# Designing a minibinder for thiamine-monophosphate kinase

The target is a bacterial thiamine-monophosphate kinase: MRLSQLGEFNLIKKLRMSSASAAPEILKGIGDDTAAVKIRGGITLITTDMLIEGIHFDLSFTTFYQLGYKALAVNISDILAMGGKPKYFLVGLAAPGHFTSNHIDELYAGMRALANKFKINIIGGDTCASKHGLIISGTLIGKCNKIIPRSGAKTGDAIFVTKTLGDSAMGLLLLKKFKFHPDLFGTNFKISDAKCKISNNKFTVRSILPLLKRHLQPEIAPVKNTKGINSMIDISDGLLIDLSHICDESKTGARIYLDQIPVSGELAGTAKKLKVNPMGFALKGGEDYALLFTAPASFKTNAFRIGEIISGERFVVHPDGREKAFKPEGYEHFKEGGKKSTGKKFK

The starting design is a 91-residue minibinder: SEDEAVRELKEQNSRIRAELQSLLKAAKDMDAEDLKVQIKFQQQRIERATSFLEMLEDDNSKITREYEKQLEDLKELLKKLERLLKKREKS

Structure prediction before any mutation:
């Protein structure tokens, strides 16, 4: 049945039946003019993200289930990056009339799969028609006792990341370059024995599947112990850009060491076969949804230490000790005439 | 394991069959413009599934058979949508 023929009442009834979950502070969920939630003491966190067809996702290589999962995942990442616990999710949906109720059911199935893992209640939203493709607006409400801002980094802090970097960007490249079928991977990505030839390269599905999953259904996890963390951000736009946000807000510089940046075996192996540099993906690749945080050098963690907070400028340090400055807005490729950097480089 | 992968693919194929049944029901009430958009989307989907099957090394594995079933289901739906479009354009 088309969305325009289903009617708002029948869609709301489906969402209410699938979203029923007992949380005692939720006084009114889906079905009334508003959600009503009793807020107790502490800090309330609020984030929103939009996903726009053709800009943030491509339905030619993304299923509705994967899209629903990721739409919530990106909001969870923001809440976790502030040191919070996600609680309540609102979904705004603008859908073209050629989509069916089954497509929307799959979208919400993906959202619910992740919401259940985090004990998040979907408490409301809105659905309307679109003339210009699928648009998803997610608003996530969370709680914390103490925020971990971007502005808290201190000179002498170590810099940590919680996961390997660059996997999502390589996953996206593979999805675009080799036109993989969007239904190929199922919900659990467990197709381990299929072999796949790609342009005379001998990739296996097993060797690339973690990269594809990192892009399509990113695994999101909190830092186990946040006591002593001074600043945090999620890696959504790339390591260099997101670290620069910490440095800007904290009024610090940073050093990151290329030989300490965690690169997965799958990324390194795939990059070798494609004859590309994996470090470009690790430094600049987006949508990893790892957490990037700073803490005293004595901080005990399983996260990867990749550098340090310093006063002054921001550097990438090569294995030979050579430093190269980086800037979020000073990237010469995008400026008129390719202007040369005027900054001084030590060593 | 291969057995876990086959089980996951069978579950995925069941979800796809449910989607395709729902789509065929909805398509009976689509105008010609919406049918054309859906036909184009299903054609792209079939192209990607075909390209993937051509990349697989073992034509007789249980995994390959599940993808062949998926592709057959997609092609059957496309034929039904194309017939509906022709009926809509004759009216």
């Amino acid at each position: 049945m088309r969305l325009s023929q289903l009617g708002e009442f029948n869609l709301i009834k489906k969402l209410r039946m699938s979203s029923a979950s007992a949380a005692p502070e939720i006084l009114k969920g889906i079905g009334d003019d508003t959600a009503a939630v009793k807020i107790r003491g502490g800090i309330t966190l609020i984030t929103t993200d939009m996903l726009i067809e053709g800009i943030h996702f491509d339905l030619s290589f993304t299923t509705f289930y994967q899209l629903g999962y990721k739409a919530l995942a990106v909001n969870i990442s923001d809440i976790l990056a502030m040191g919070g616990k996600p609680k309540y999710f609102l979904v705004g949906l603008a859908a073209p009339g050629h989509f069916t109720s089954n497509h929307i059911d799959e979208l919400y199935a993906g959202m619910r799969a992740l919401a259940n893992k985090f004990k998040i209640n979907i408490i409301g939203g809105d659905t309307c028609a679109s003339k210009h493709g699928l648009i998803i607006s997610g608003t996530l409400i969370g709680k914390c006792n103490k925020i971990i801002p971007r502005s808290g980094a201190k000179t002498g802090d170590a810099i940590f990341v919680t996961k390997t970097l660059g996997d999502s960007a390589m996953g996206l490249l593979l999805l675009k370059k080799f036109k993989f079928h969007p239904d190929l991977f199922g919900t659990n990505f467990k197709i381990s024995d299929a072999k796949c030839k790609i342009s005379n390269n001998k990739f296996t599905v097993r060797s690339i599947l973690p990269l594809l999953k990192r892009h399509l259904q990113p695994e999101i996890a909190p830092v186990k112990n946040t006591k002593g963390i001074n600043s945090m951000i999620d890696i959504s736009d790339g390591l260099l850009i997101d670290l620069s946000h910490i440095c800007d807000e904290s009024k610090t510089g940073a050093r990151i060491y290329l030989d300490q940046i965690p690169v997965s075996g799958e990324l390194a192996g795939t990059a070798k076969k494609l004859k590309v540099n994996p470090m470009g993906f690790a430094l600049k690749g987006g949508e990893d949804y790892a957490l990037l945080f700073t803490a005293p050098a004595s901080f005990k963690t399983n996260a990867f230490r990749i550098g340090e907070i310093i006063s002054g400028e921001r550097f990438v340090v090569h294995p030979d000790g050579r430093e190269k400055a980086f800037k979020p807005e000073g990237y010469e490729h995008f400026k008129e005439g390719g202007k040369k950097s005027t900054g001084k480089k030590f060593k | 394991s291969e057995d876990e992968a086959v089980r996951e693919l069978k579950e995925q194929n069941s979800r796809i069959r449910a989607e395709l049944q729902s789509l065929l029901k909805a398509a009976k009430d689509m105008d010609a413009e919406d049918l054309k958009v859906q036909i184009k989307f299903q054609q792209q989907r079939i192209e990607r599934a075909t390209s993937f099957l051509e990349m697989l090394e073992d034509d007789n594995s249980k995994i390959t058979r599940e993808y062949e079933k998926q592709l057959e289901d997609l092609k059957e739906l496309l034929k039904k949508l194309e017939r509906l479009l022709k009926k809509r354009e004759k009216s």

All structures and effects described here are model-based predictions, and none has been tested experimentally.

## Helix contacts and the connecting loops

The first variant combines E8L, E19K and F52I. In the starting design, E8 lies against target N188 and K190, E19 hydrogen-bonds to target H103 beside N102, and F52 rests on target F180, L184 and V205. This variant is expected to be a much weaker binder. It has no reliable modelled placement on the target. Reversing the charge at 19 or shrinking the hydrophobic side chain at 52 could be costly, but the effects cannot be separated. The starting design remains the parent, the best design so far, on which each variant is built.

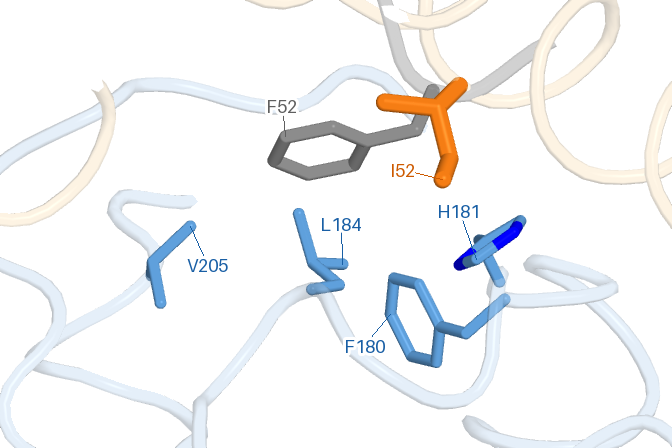
F52I is shown near target F180, H181, L184 and V205, with the old side chain gray, the new one orange and target residues blue. Each close-up shows one of several predicted models, with close polar atoms joined by dashes; the description keeps to bonds found in a majority of the models.

Next come Q12R and A18M, in helix 1. Q12 contacts target G186, while A18 only grazes target N102. A much weaker binder is expected, and the model cannot settle on a bound arrangement. A long arginine may fit poorly so close to the target's backbone, though methionine could also contribute.

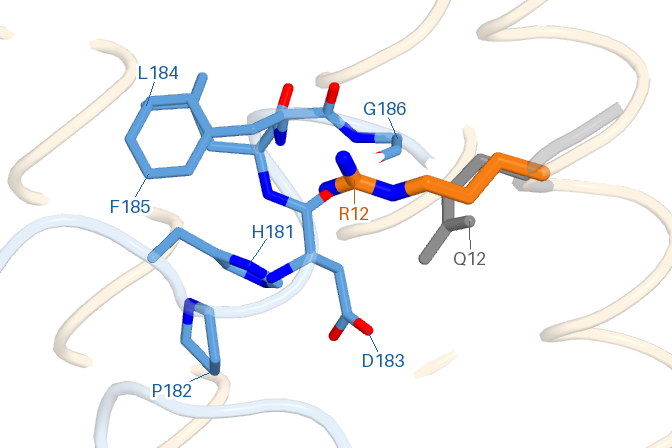
Q12R is overlaid on the parent's pose beside target residues H181 through G186.

M30F and D59T alter the binder's loops. M30 leans on target R2, and D59 has no lasting contact with the target. The pair is expected to give a stronger binder and becomes the parent. F30 now lies against target H98, while T59 still makes no consistent contact. Favorable packing between the phenyl and imidazole rings is a plausible reason, although an indirect effect of T59 is possible.

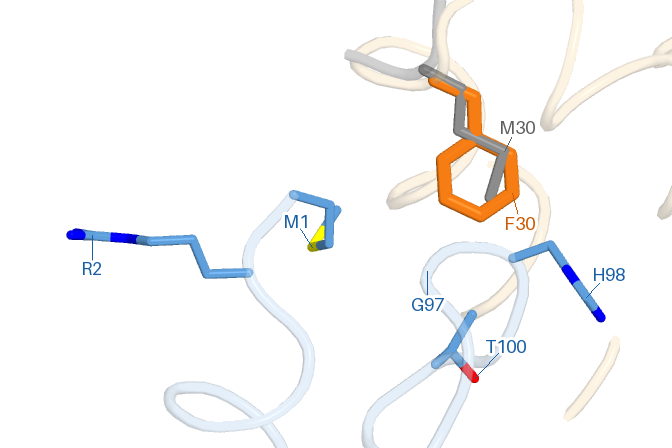
M30F is shown with target M1, R2, G97, H98 and T100.

## Around target residues 183 to 196

L9A and Y67R both change residues near target L184. Binder L9 just brushes it, whereas Y67 rests against it and hydrogen-bonds to its backbone. The result is expected to be a much weaker binder, with no dependable pose. Tyrosine offers both a nonpolar face and a hydrogen-bonding tip, a combination arginine may fail to reproduce. Shortening L9 might also loosen the helix bundle.

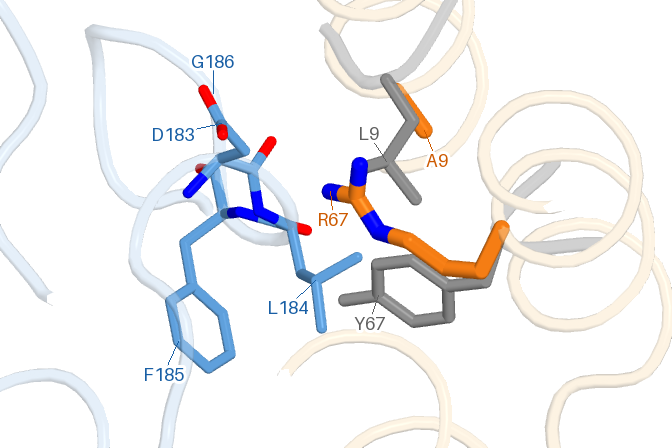
Y67R and L9A are overlaid on the parent's pose near target D183, L184, F185 and G186.

The next variant carries A5D and Q70M. A5 lightly touches target K190 and I191, and Q70 contacts target D183, hydrogen-bonding to its backbone. This one is expected to be a stronger binder, and both mutations carry forward. D5 meets target I191 and hydrogen-bonds to the backbone of S192 and D193, despite the nearby negative charge of D193. Binder S1 gains a backbone hydrogen bond to D193, and binder E8 and L9 settle against I191. M70 only skims the target, so better anchoring of helix 1 seems the likelier explanation: a short carboxylate is well suited to accepting hydrogen bonds from a loop's backbone amides.

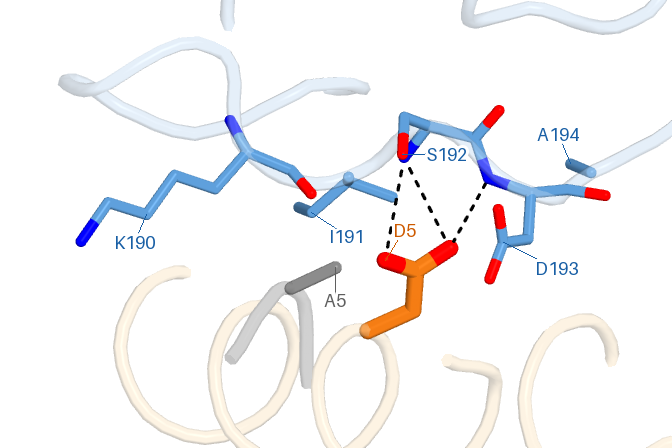
A5D is shown beside target K190, I191, S192, D193 and A194.

E8G and L56G introduce two glycines. E8 sits against target K190 and I191, while L56 makes glancing contact with target A194, K195 and C196. Here the expectation is a much weaker binder. G8 has no stable target contact, and the binder also loses the S1 hydrogen bond, the L9 contact with target I191 and the E57 packing against target K195. Glycine removes contact surface and frees the backbone, which may explain why neighboring contacts loosen too.

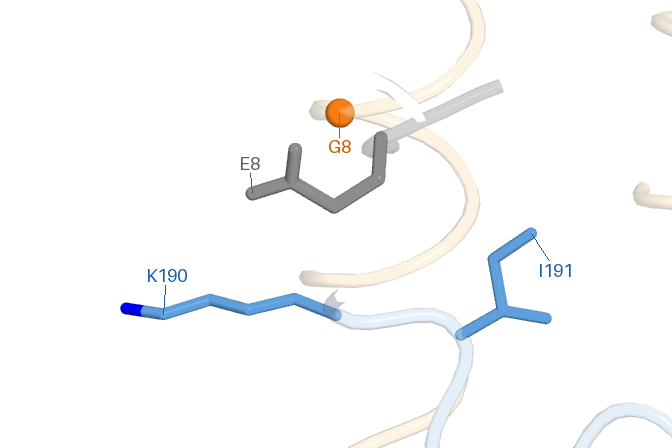
E8G is shown with target K190 and I191.

## The patch at target R2, H98 and H103

E19S is paired with F30Q. E19 hydrogen-bonds to target H103, and F30 contacts target R2 and H98. The variant is expected to be a much weaker binder. No trustworthy complex emerges, but serine is probably too short to replace the glutamate, and glutamine lacks the flat hydrophobic face of phenylalanine. Either loss could matter.

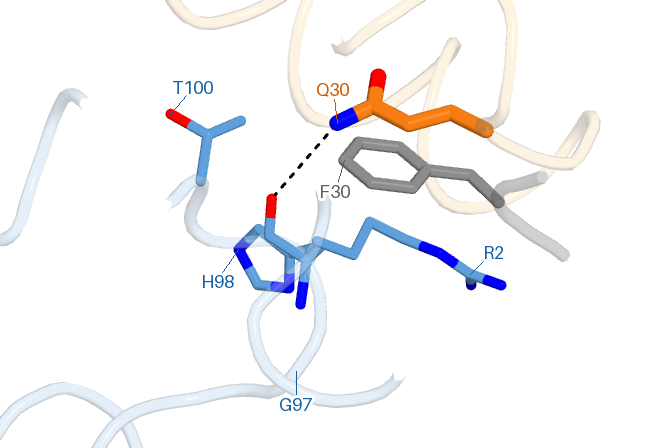
F30Q is shown with target R2, G97, H98 and T100.

D34Y and S51D lie in helix 2. D34 forms a salt bridge with target R2 and touches H98, while S51 sits at the fringe of target F178 and K179. They are expected to make a weaker binder. Y34 rests against target R2, G97 and H98 but cannot form the salt bridge, and D51 merely grazes K179. The S1 hydrogen bond and the E57 packing against target K195 also disappear. The ring's added surface may not repay the lost charge pair.

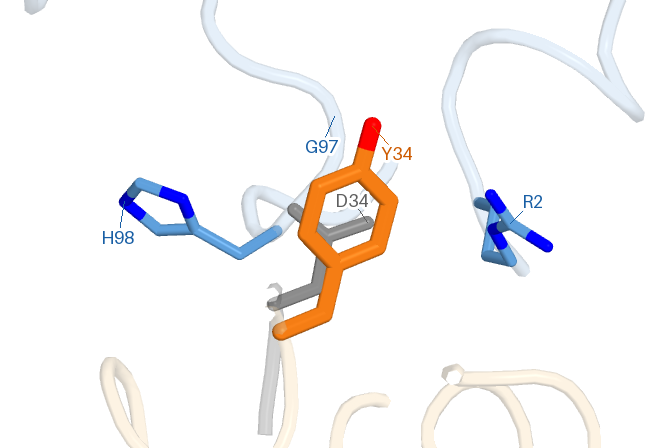
D34Y is shown with target R2, G97 and H98.

## Along target residues 175 to 202

L9I and M70F each exchange one hydrophobic residue for another. L9 contacts target I191, and M70 lightly touches target D183 and L184. The variant is expected to be about as strong a binder as the parent, which is retained. I9 keeps the I191 contact, F70 reaches target H181 and D183, and binder D29 meets target Q5. However, binder Y67 loses its hydrogen bond to the target's L184 backbone, so gains and losses may cancel.

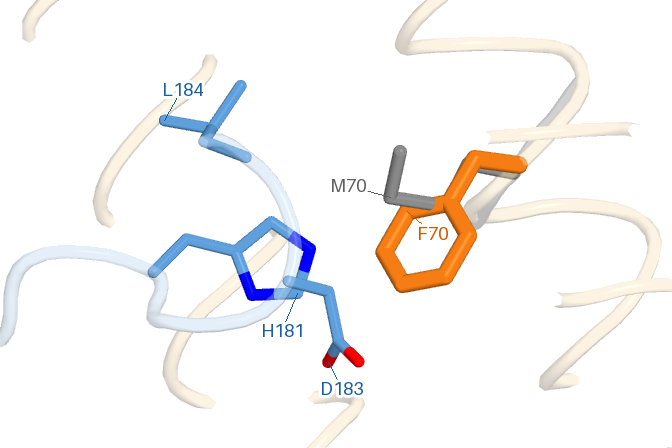
M70F is shown with target H181, D183 and L184.

R48A and E57V remove two charges. R48 hydrogen-bonds to the backbone of target S60, L175, K179 and F180, but lies close to the positive charge of K179. E57 pairs backbone to backbone with target K195 and contacts C196, K197 and K202. Together the mutations are expected to yield a stronger binder, the new parent. A48 hardly reaches the target, while V57 keeps the contacts of E57. Binder E47 now touches target K179, and binder D5 and D29 gain contacts with target D193 and Q5, respectively. Relief of charge repulsion may outweigh the lost hydrogen bonds, and valine may favor the extended backbone needed to pair with a strand. Neither mutation is tested alone.

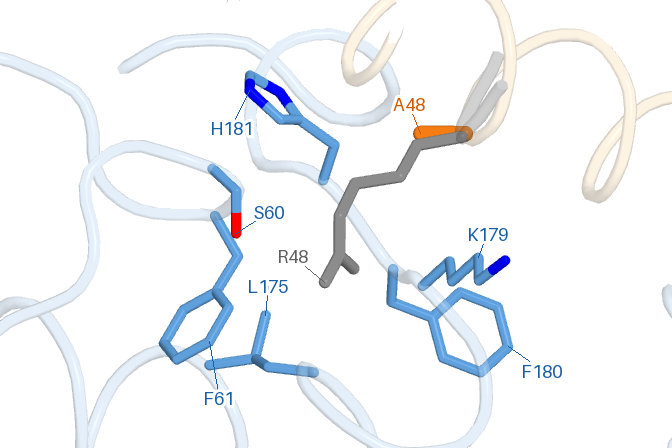
R48A is shown with target S60, F61, L175, K179, F180 and H181.

In the variant with D5H and L56Q, the replaced D5 contacts target I191 and hydrogen-bonds to the backbone of S192 and D193, while L56 skirts target A194, K195 and C196. A much weaker binder is expected, and its position on the target is uncertain. Histidine may be too bulky for the aspartate's niche. L56 might also support the binder's own loop, which would fit the result with glycine there.

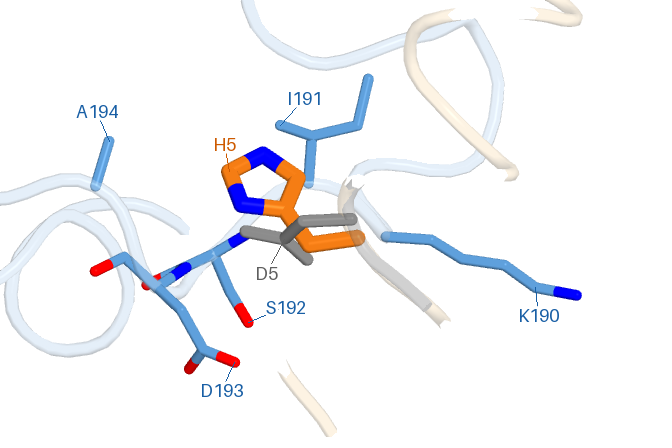
D5H is overlaid on the parent's pose beside target K190, I191, S192, D193 and A194.

## Helices 1 and 2 across the interface

I16K accompanies D34A. I16 rests against target D183, and D34 makes the salt bridge to target R2. This combination is expected to be a much weaker binder. K16 gains a salt bridge and a backbone hydrogen bond with D183, but A34 scarcely reaches R2. A few contacts appear elsewhere, while binder E2 loses its hydrogen bond to target D193 and D5 loses its packing against target I191 and D193. A new salt bridge apparently need not compensate for disruption at other sites.

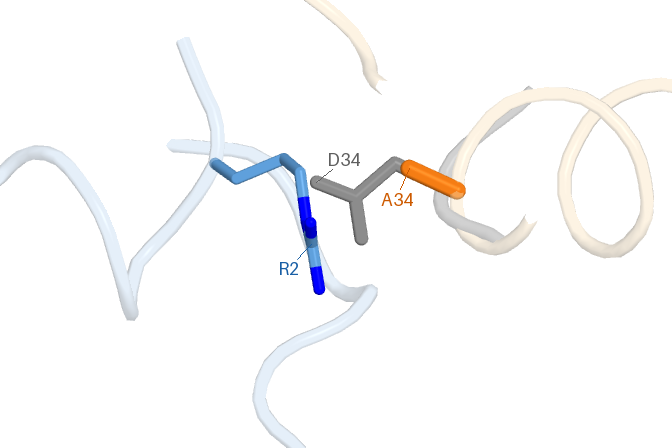
D34A is shown near target R2, with the parent overlaid on the variant's pose.

Another variant brings together E2V, Q12T and F41Y. The E2 backbone hydrogen-bonds to target D193, Q12 touches target G186 and bonds to the D183 backbone, and F41 lies against target L59 and F99. It is expected to be a stronger binder and becomes the parent. V2 keeps the backbone bond. T12 contacts target D183 and hydrogen-bonds to both the side chain and backbone of T187, while Y41 adds a hydrogen bond to the L59 backbone. Binder S1 and D5 gain bonds to target S192, although binder E8, Q44 and E47 each lose some contact. Well-placed hydroxyls probably help, and a compact residue at 12 fits the earlier arginine result, but the credit cannot be divided.

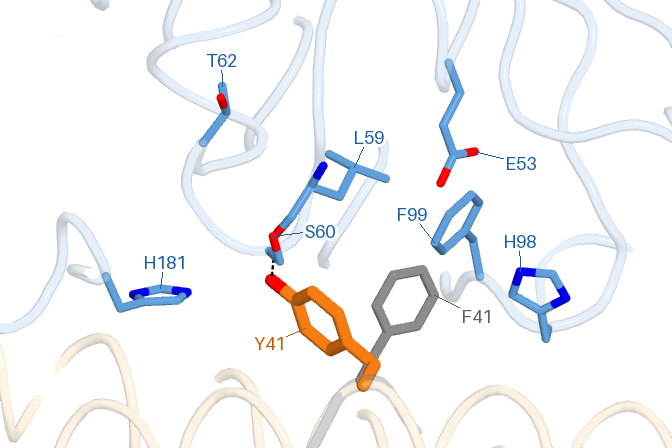
F41Y is shown with target E53, L59, S60, T62, H98, F99 and H181.

F30I and D34E change two residues that both contact target R2 and H98, D34 through a salt bridge to R2. The outcome is expected to be a much weaker binder, for which the model finds no convincing pose. Isoleucine stays hydrophobic and glutamate stays acidic, so this patch probably depends on shape and reach as well as chemical class.

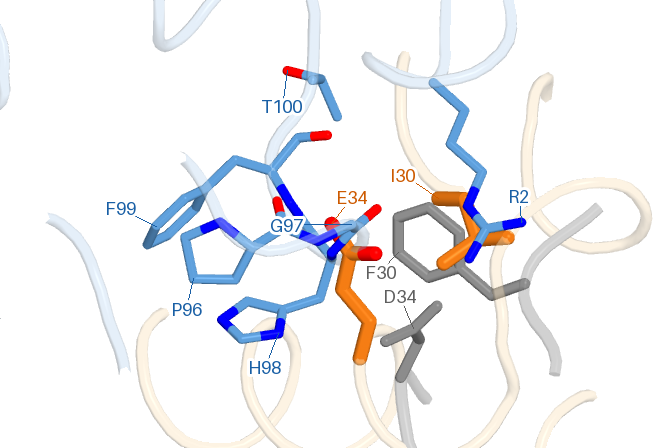
D34E and F30I are overlaid on the parent's pose near target R2 and residues P96 through T100.

## What the target wants from a binder

The best design carries E2V, A5D, Q12T, M30F, F41Y, R48A, E57V, D59T and Q70M. It has a confidently modelled interface and is expected to be a much stronger binder than the starting design.

Its sequence is: SVDEDVRELKETNSRIRAELQSLLKAAKDFDAEDLKVQIKYQQQRIEAATSFLEMLVDTNSKITREYEKMLEDLKELLKKLERLLKKREKS

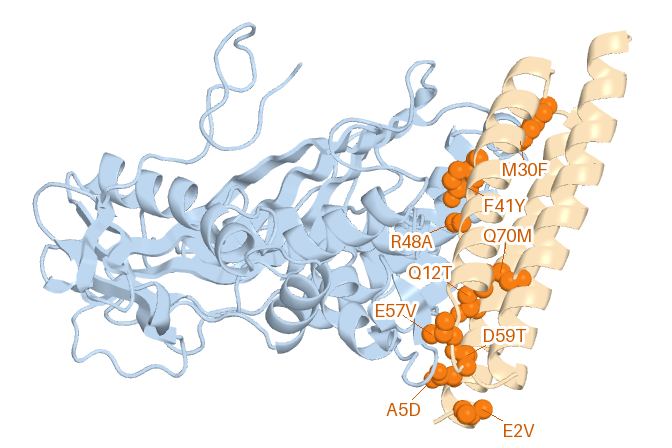
The final complex shows the target in pale blue and the binder in pale orange, with side chains that differ from the start as orange spheres.

Along the target loop from D183 to A194, the predictions favor short hydrogen-bonding side chains, aspartate at binder position 5 and threonine at 12. These are supported by E8 against target N188 and I191, leucine or isoleucine at 9, and I16 and R45 beside target D183. At target R2 and H98, they favor an aromatic ring at binder position 30 and aspartate at 34, with E19 reaching target H103 nearby.

The favored design also sets F52 against the hydrophobic patch of target F180, L184 and F185, and uses Y41 and Y67 to bond to the backbone of target L59 and L184, respectively. It places a small, neutral residue at 48 and valine at 57, where the binder's backbone pairs with target K195.

Because the mutations come in groups, the cautions are provisional. The predictions argue against glycine at binder positions 8 and 56, bulky replacements at 5 and 12, losing the rings at 30, 52 or 67, and replacing E19 or D34, even when the charge at 34 is preserved.